Biochemist: The target is a type II toxin-antitoxin system HicA family toxin from an Anaerolineae bacterium.

Target sequence: MSKRAKRLQRIRQNPRNVSLRELQAVLEDFGFVLDRSSGSHHSFVGTINGEAVLLTIPLAHPLKAVYVKQALALIDQVVDESDEEVDEEAAHDQE

Starting nanobody, numbered sequentially along the chain: QVQLVESGGGLVQPGGSLRLSCAASGFTFSDYSMGWFRQDPGKEREFVAALTGSSGITAYADSVKGRFTISRDNAKNTLYLQMNNPKPEDTAVYYCARIDESGFISDQGAFDYWGQGTQVTVSS

All structures and outcomes here are computed rather than measured, so every verdict on binding rests on a prediction about the interface.

What does D100L+I105T do in CDR3?

Structural biologist: It scores far below the starting design. The binder's Asp100 forms a salt bridge with target Arg36, while Ile105 rests against target Ala52 and hydrogen-bonds to it, backbone to backbone. The mutant has no reliable pose. Losing charge and losing hydrophobic bulk could each matter.

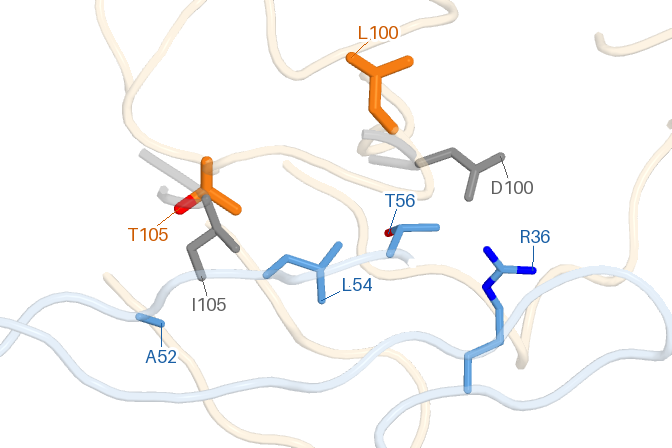
D100L+I105T laid onto the earlier pose near target Arg36 and Ala52, with old side chains gray, new ones orange and target residues blue. Here and below, any dashes link polar atoms that lie close in one sampled model; the text goes by what most predictions agree on, which may be fewer bonds.

Biochemist: And S33V+I105L?

Structural biologist: That pair is predicted to be beneficial and becomes the incumbent. In CDR1, Val33 trades serine's hydrogen bond to target Asp35 for packing against target Leu54. Leu105 keeps the backbone bond and touches target Ala52, Val53 and Leu54. Binder Ser106 gains a hydrogen bond to target Glu51, while binder Ser54 loses its bond to Asp35's backbone. Better hydrophobic coverage may explain the gain, but neither change earns the credit alone.

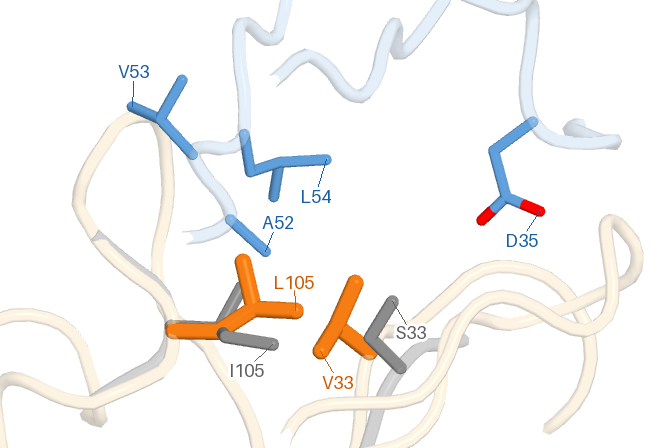
S33V+I105L beside target Asp35, Ala52, Val53 and Leu54.

Biochemist: What about shortening an acid in CDR3 with E101D?

Structural biologist: The predicted effect is neutral, so Glu101 stays. Either side chain only grazes target Leu54 and Thr56, which suggests its length matters little.

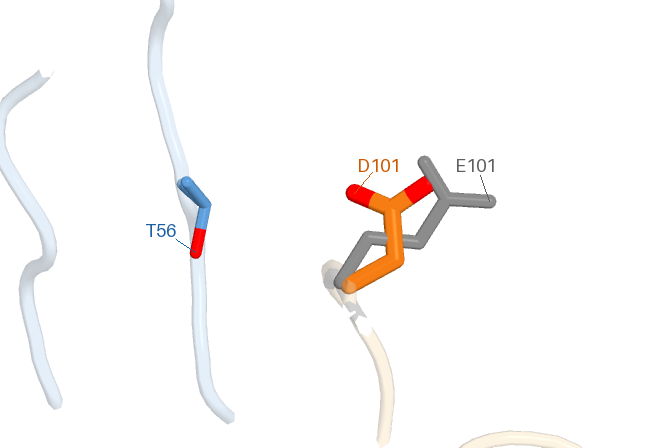
E101D near target Thr56.

Biochemist: How does V33I+F104H fare?

Structural biologist: It is expected to reduce affinity sharply. The incumbent's Val33 sits on target Leu54, and Phe104 in CDR3 lies against target Ile48, Glu51 and Val53. The mutant cannot be placed with confidence, so crowding by isoleucine and histidine's greater polarity are both only guesses.

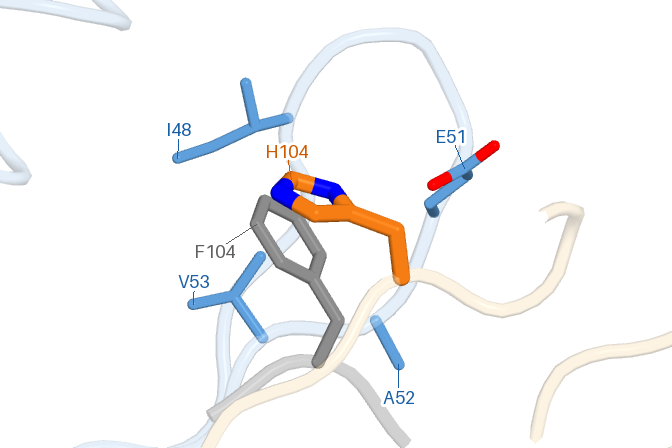
F104H among target Ile48, Glu51, Ala52 and Val53.

Biochemist: Suppose CDR3 takes S102L.

Structural biologist: It scores level with the incumbent and is not kept. Serine's hydrogen bond to the backbone of target Thr56 gives way to leucine packing against target Leu55, and binder Glu101 picks up a backbone bond to Thr56. The gains and loss seem to cancel.

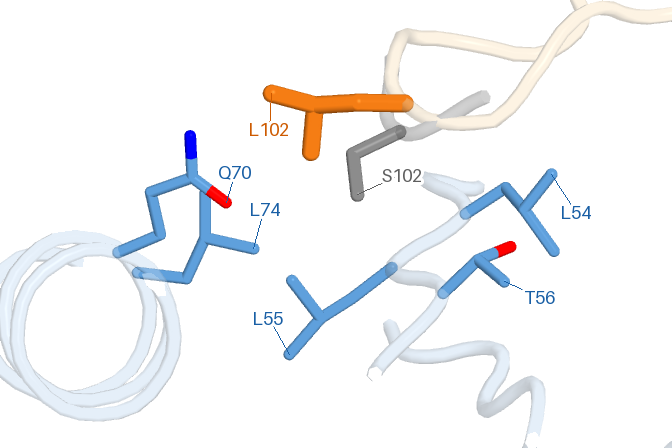
S102L near target Leu54, Leu55 and Thr56.

Biochemist: And G103V, next door?

Structural biologist: That is predicted to be strongly deleterious. The binder's Gly103 pairs its backbone with that of target Leu54, as in a beta sheet. With valine, no dependable pose emerges, perhaps because a branched side chain will not fit where the chains come so close.

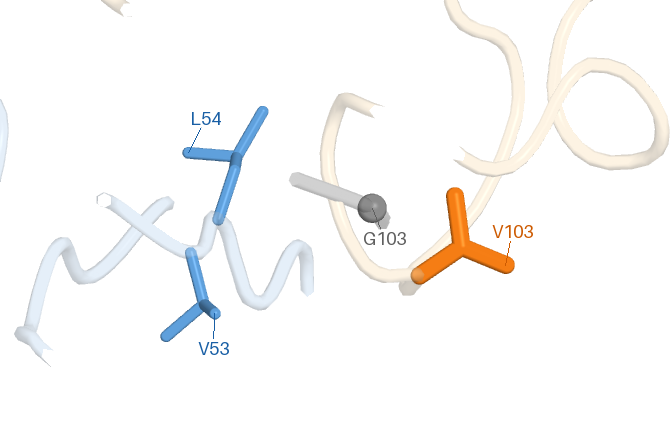
G103V beside target Val53 and Leu54.

Biochemist: What happens with F104R?

Structural biologist: It scores below the incumbent. Arginine forms a salt bridge with target Glu51 but gives up the ring's packing against target Ile48, Glu51 and Val53. An exposed charge pair apparently cannot repay the lost hydrophobic contact.

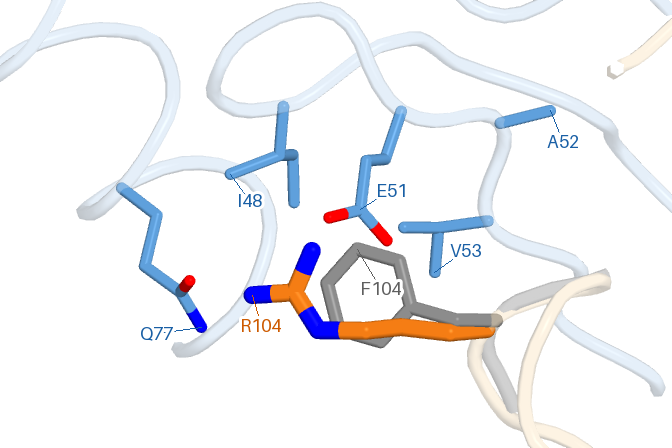
F104R near target Ile48, Glu51 and Val53.

Biochemist: Over in CDR2, what does T52I do?

Structural biologist: The predicted effect is strongly negative. The binder's Thr52 rests on target Val45. Isoleucine keeps that contact but also presses on target Asp35, and binder Leu105 slips off target Val53. Replacing a hydroxyl with hydrocarbon beside a carboxylate is plausibly costly.

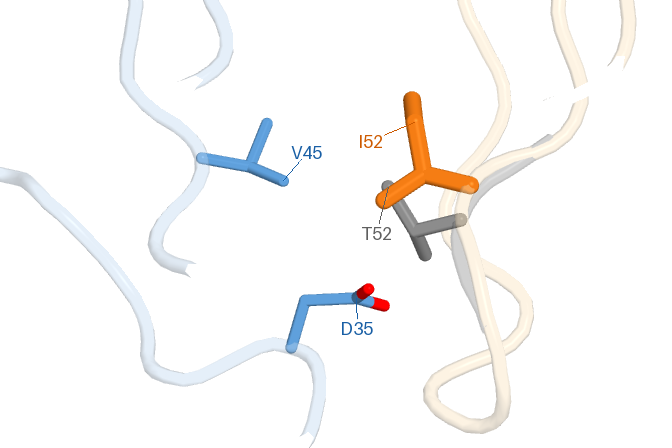
T52I between target Asp35 and Val45.

Biochemist: And S54Y+G103T, across CDR2 and CDR3?

Structural biologist: This mutant scores far below the incumbent. Binder Ser54 and Gly103 use their backbones to bond with target Asp35 and Leu54, respectively, and the mutant has no trustworthy pose. Threonine branches like valine, making position 103 a suspect, though tyrosine may contribute.

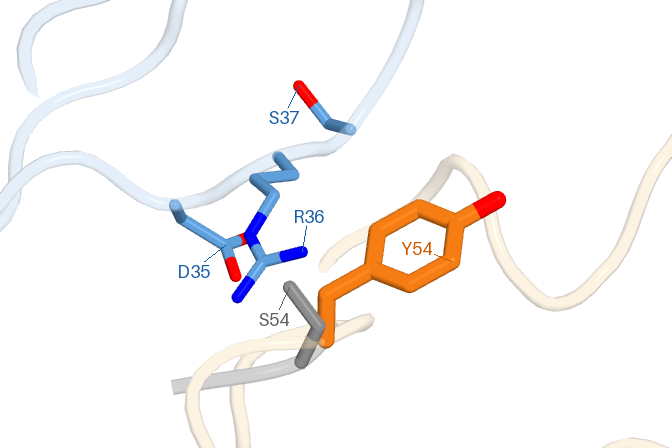
S54Y near target Asp35, Arg36 and Ser37.

Biochemist: What about S55W+S102I?

Structural biologist: Affinity is expected to fall steeply. In CDR2, Ser55 hydrogen-bonds to target Asp35 through both backbone and hydroxyl. Tryptophan instead lies along target Asp35, Arg36 and Ser37, bonding to Arg36's backbone. Ile102 exchanges serine's bond to target Thr56 for packing on target Leu55, Gln70 and Leu74, and binder Leu105 leaves target Val53. Since leucine is tolerated at 102, I suspect the lost Asp35 bonds, without proof.

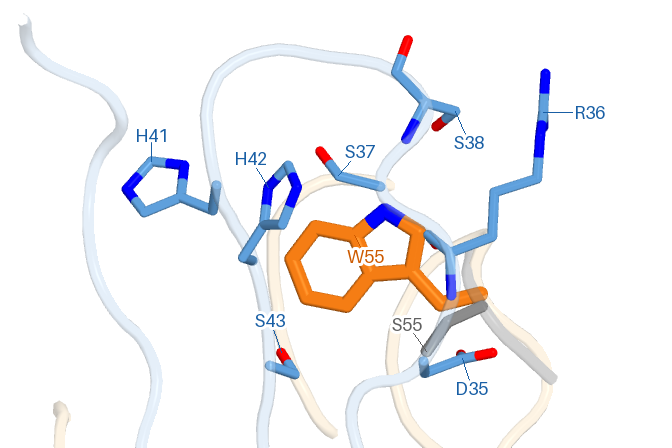
S55W near target Asp35, Arg36 and Ser37, with the old binder laid onto the new pose.

Biochemist: How does an aromatic ring do in G103Y?

Structural biologist: It is predicted to be highly deleterious. Glycine's backbone pairing with target Leu54 gives way to an uncertain pose. Tyrosine has no beta branch, so sheer bulk also seems to be a problem.

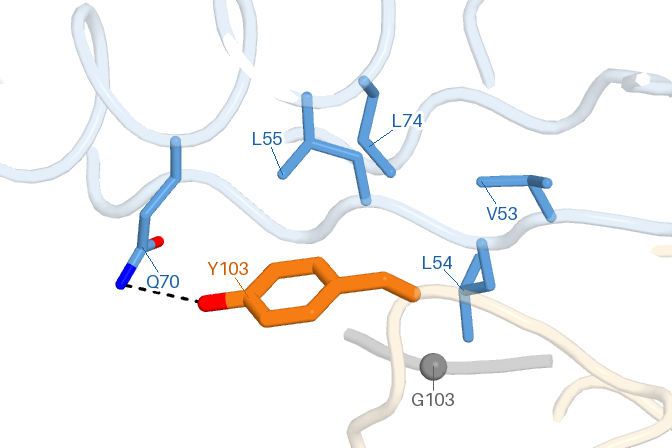
G103Y near target Val53, Leu54 and Leu55.

Biochemist: And T52V+S55D, both in CDR2?

Structural biologist: The predicted effect is large and negative. Val52 keeps threonine's contact with target Val45 and adds one with target Asp35. Asp55 retains the backbone bond to Asp35 but replaces a hydrogen-bonding hydroxyl with a like charge. Binder Leu105 again loses target Val53. Both changes plausibly make poor neighbors for Asp35, and their shares cannot be separated.

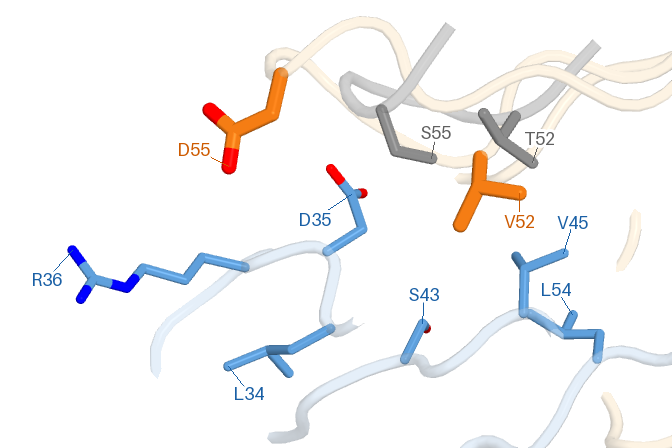
T52V+S55D around target Asp35 and Val45.

Biochemist: What does G103T+S106G give?

Structural biologist: It scores far below the incumbent, whose Gly103 bonds to target Leu54 and whose Ser106, also in CDR3, bonds to target Glu51. No convincing pose remains. Bulk at 103 could suffice to explain that, so we learn little about Ser106.

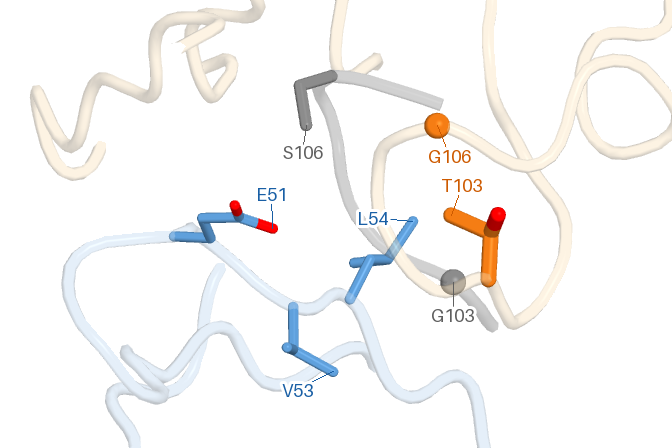
G103T+S106G near target Glu51, Val53 and Leu54.

Biochemist: What if position 105 shrinks with L105V?

Structural biologist: That is expected to reduce affinity greatly. Valine preserves the backbone bond and packing with target Ala52 but lacks leucine's contacts with target Val53 and Leu54. Its shorter reach probably covers this hydrophobic surface less well.

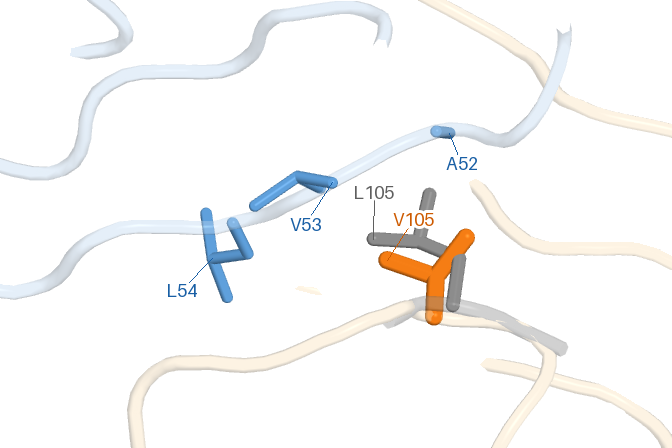
L105V against target Ala52, Val53 and Leu54.

Biochemist: And I99T, near the start of CDR3?

Structural biologist: The predicted effect is positive, making this the incumbent. Isoleucine packs against target Leu54, whereas threonine hardly reaches it. Binder Asp100 gains a backbone hydrogen bond to target Thr56, so the smaller residue may let the loop settle differently. Binder Leu105 loses target Val53 here too, so that loss alone is a poor explanation for the earlier setbacks.

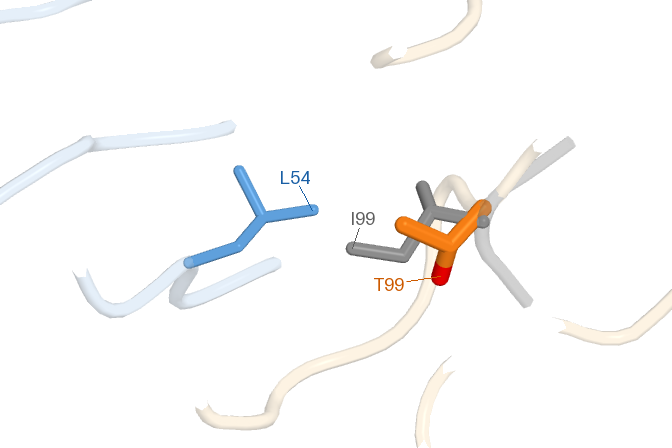
I99T beside target Leu54.

Biochemist: On that background, what does G103A do?

Structural biologist: It is predicted to be neutral, and glycine stays. Alanine preserves the backbone pairing with target Leu54, although binder Ser106 loses its bond to target Glu51. There seems to be room for a methyl group, unlike the larger side chains.

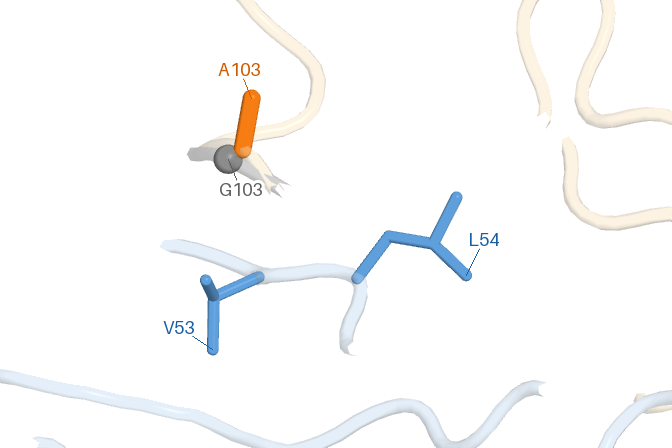
G103A beside target Val53 and Leu54.

Biochemist: How about S54R in CDR2?

Structural biologist: It is expected to enhance affinity and becomes the incumbent. Arginine keeps serine's backbone bond to target Asp35 and adds a hydrogen bond to target Ser38, in a loop. Binder Asp31 also gains a bond to Ser38, and binder Asp100 forms a salt bridge with target Arg36 in this model. The wider polar network may account for the improvement.

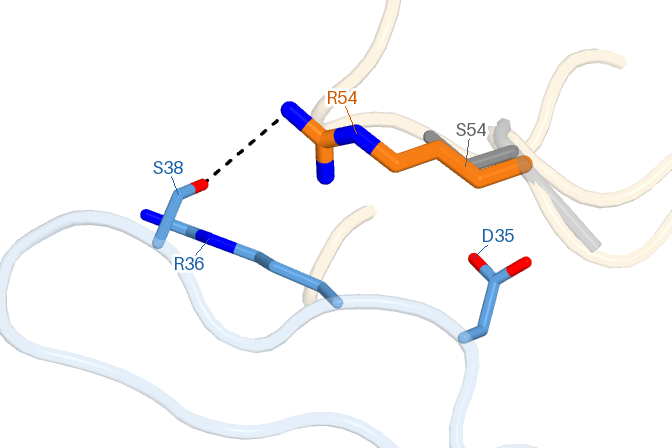
S54R near target Asp35, Arg36 and Ser38.

Biochemist: Which design is best overall?

Structural biologist: The one carrying S33V+S54R+I99T+I105L, which scores far above the start and has a confidently predicted interface.

Final sequence: QVQLVESGGGLVQPGGSLRLSCAASGFTFSDYVMGWFRQDPGKEREFVAALTGRSGITAYADSVKGRFTISRDNAKNTLYLQMNNPKPEDTAVYYCARTDESGFLSDQGAFDYWGQGTQVTVSS

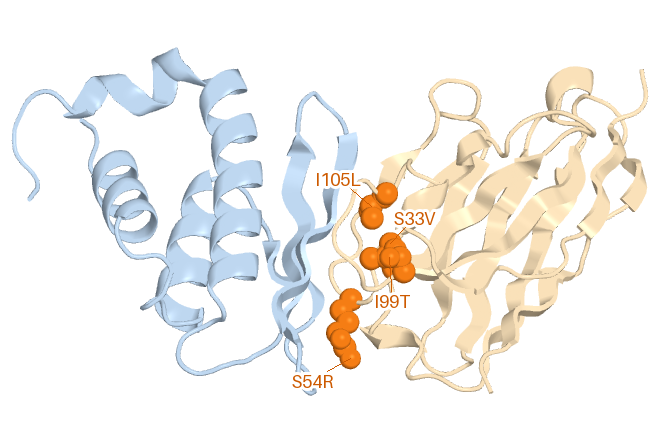
The final complex, with the target pale blue, the binder pale orange and side chains that differ from the start as orange spheres.

Biochemist: So what does this target want from a binder?

Structural biologist: The predictions favor a CDR3 that pairs with the target's strand at Ala52 and Leu54, through the backbones of binder positions 105 and 103. They favor glycine or alanine at 103, phenylalanine at 104 against target Ile48 and Val53, and threonine over isoleucine at 99. Leucine beats valine at 105, though its final packing is only with Ala52, so contacts do not fully explain that preference. Binder Val33 covers target Leu54, and positions 101 and 102 allow some variation.

The other anchor is polar. In the final model, binder Thr52 and Ser55 and the backbone from 53 to 55 hydrogen-bond to target Asp35, binder Arg54 reaches target Ser38, and binder Asp31 and Asp100 pair with target Arg36. The predictions argue against bulk at 103, arginine at 104 and hydrocarbon in place of the hydroxyl at 52. Less certainly, since those changes come only in pairs, they discourage a large or acidic residue at 55 and removing the charge at 100.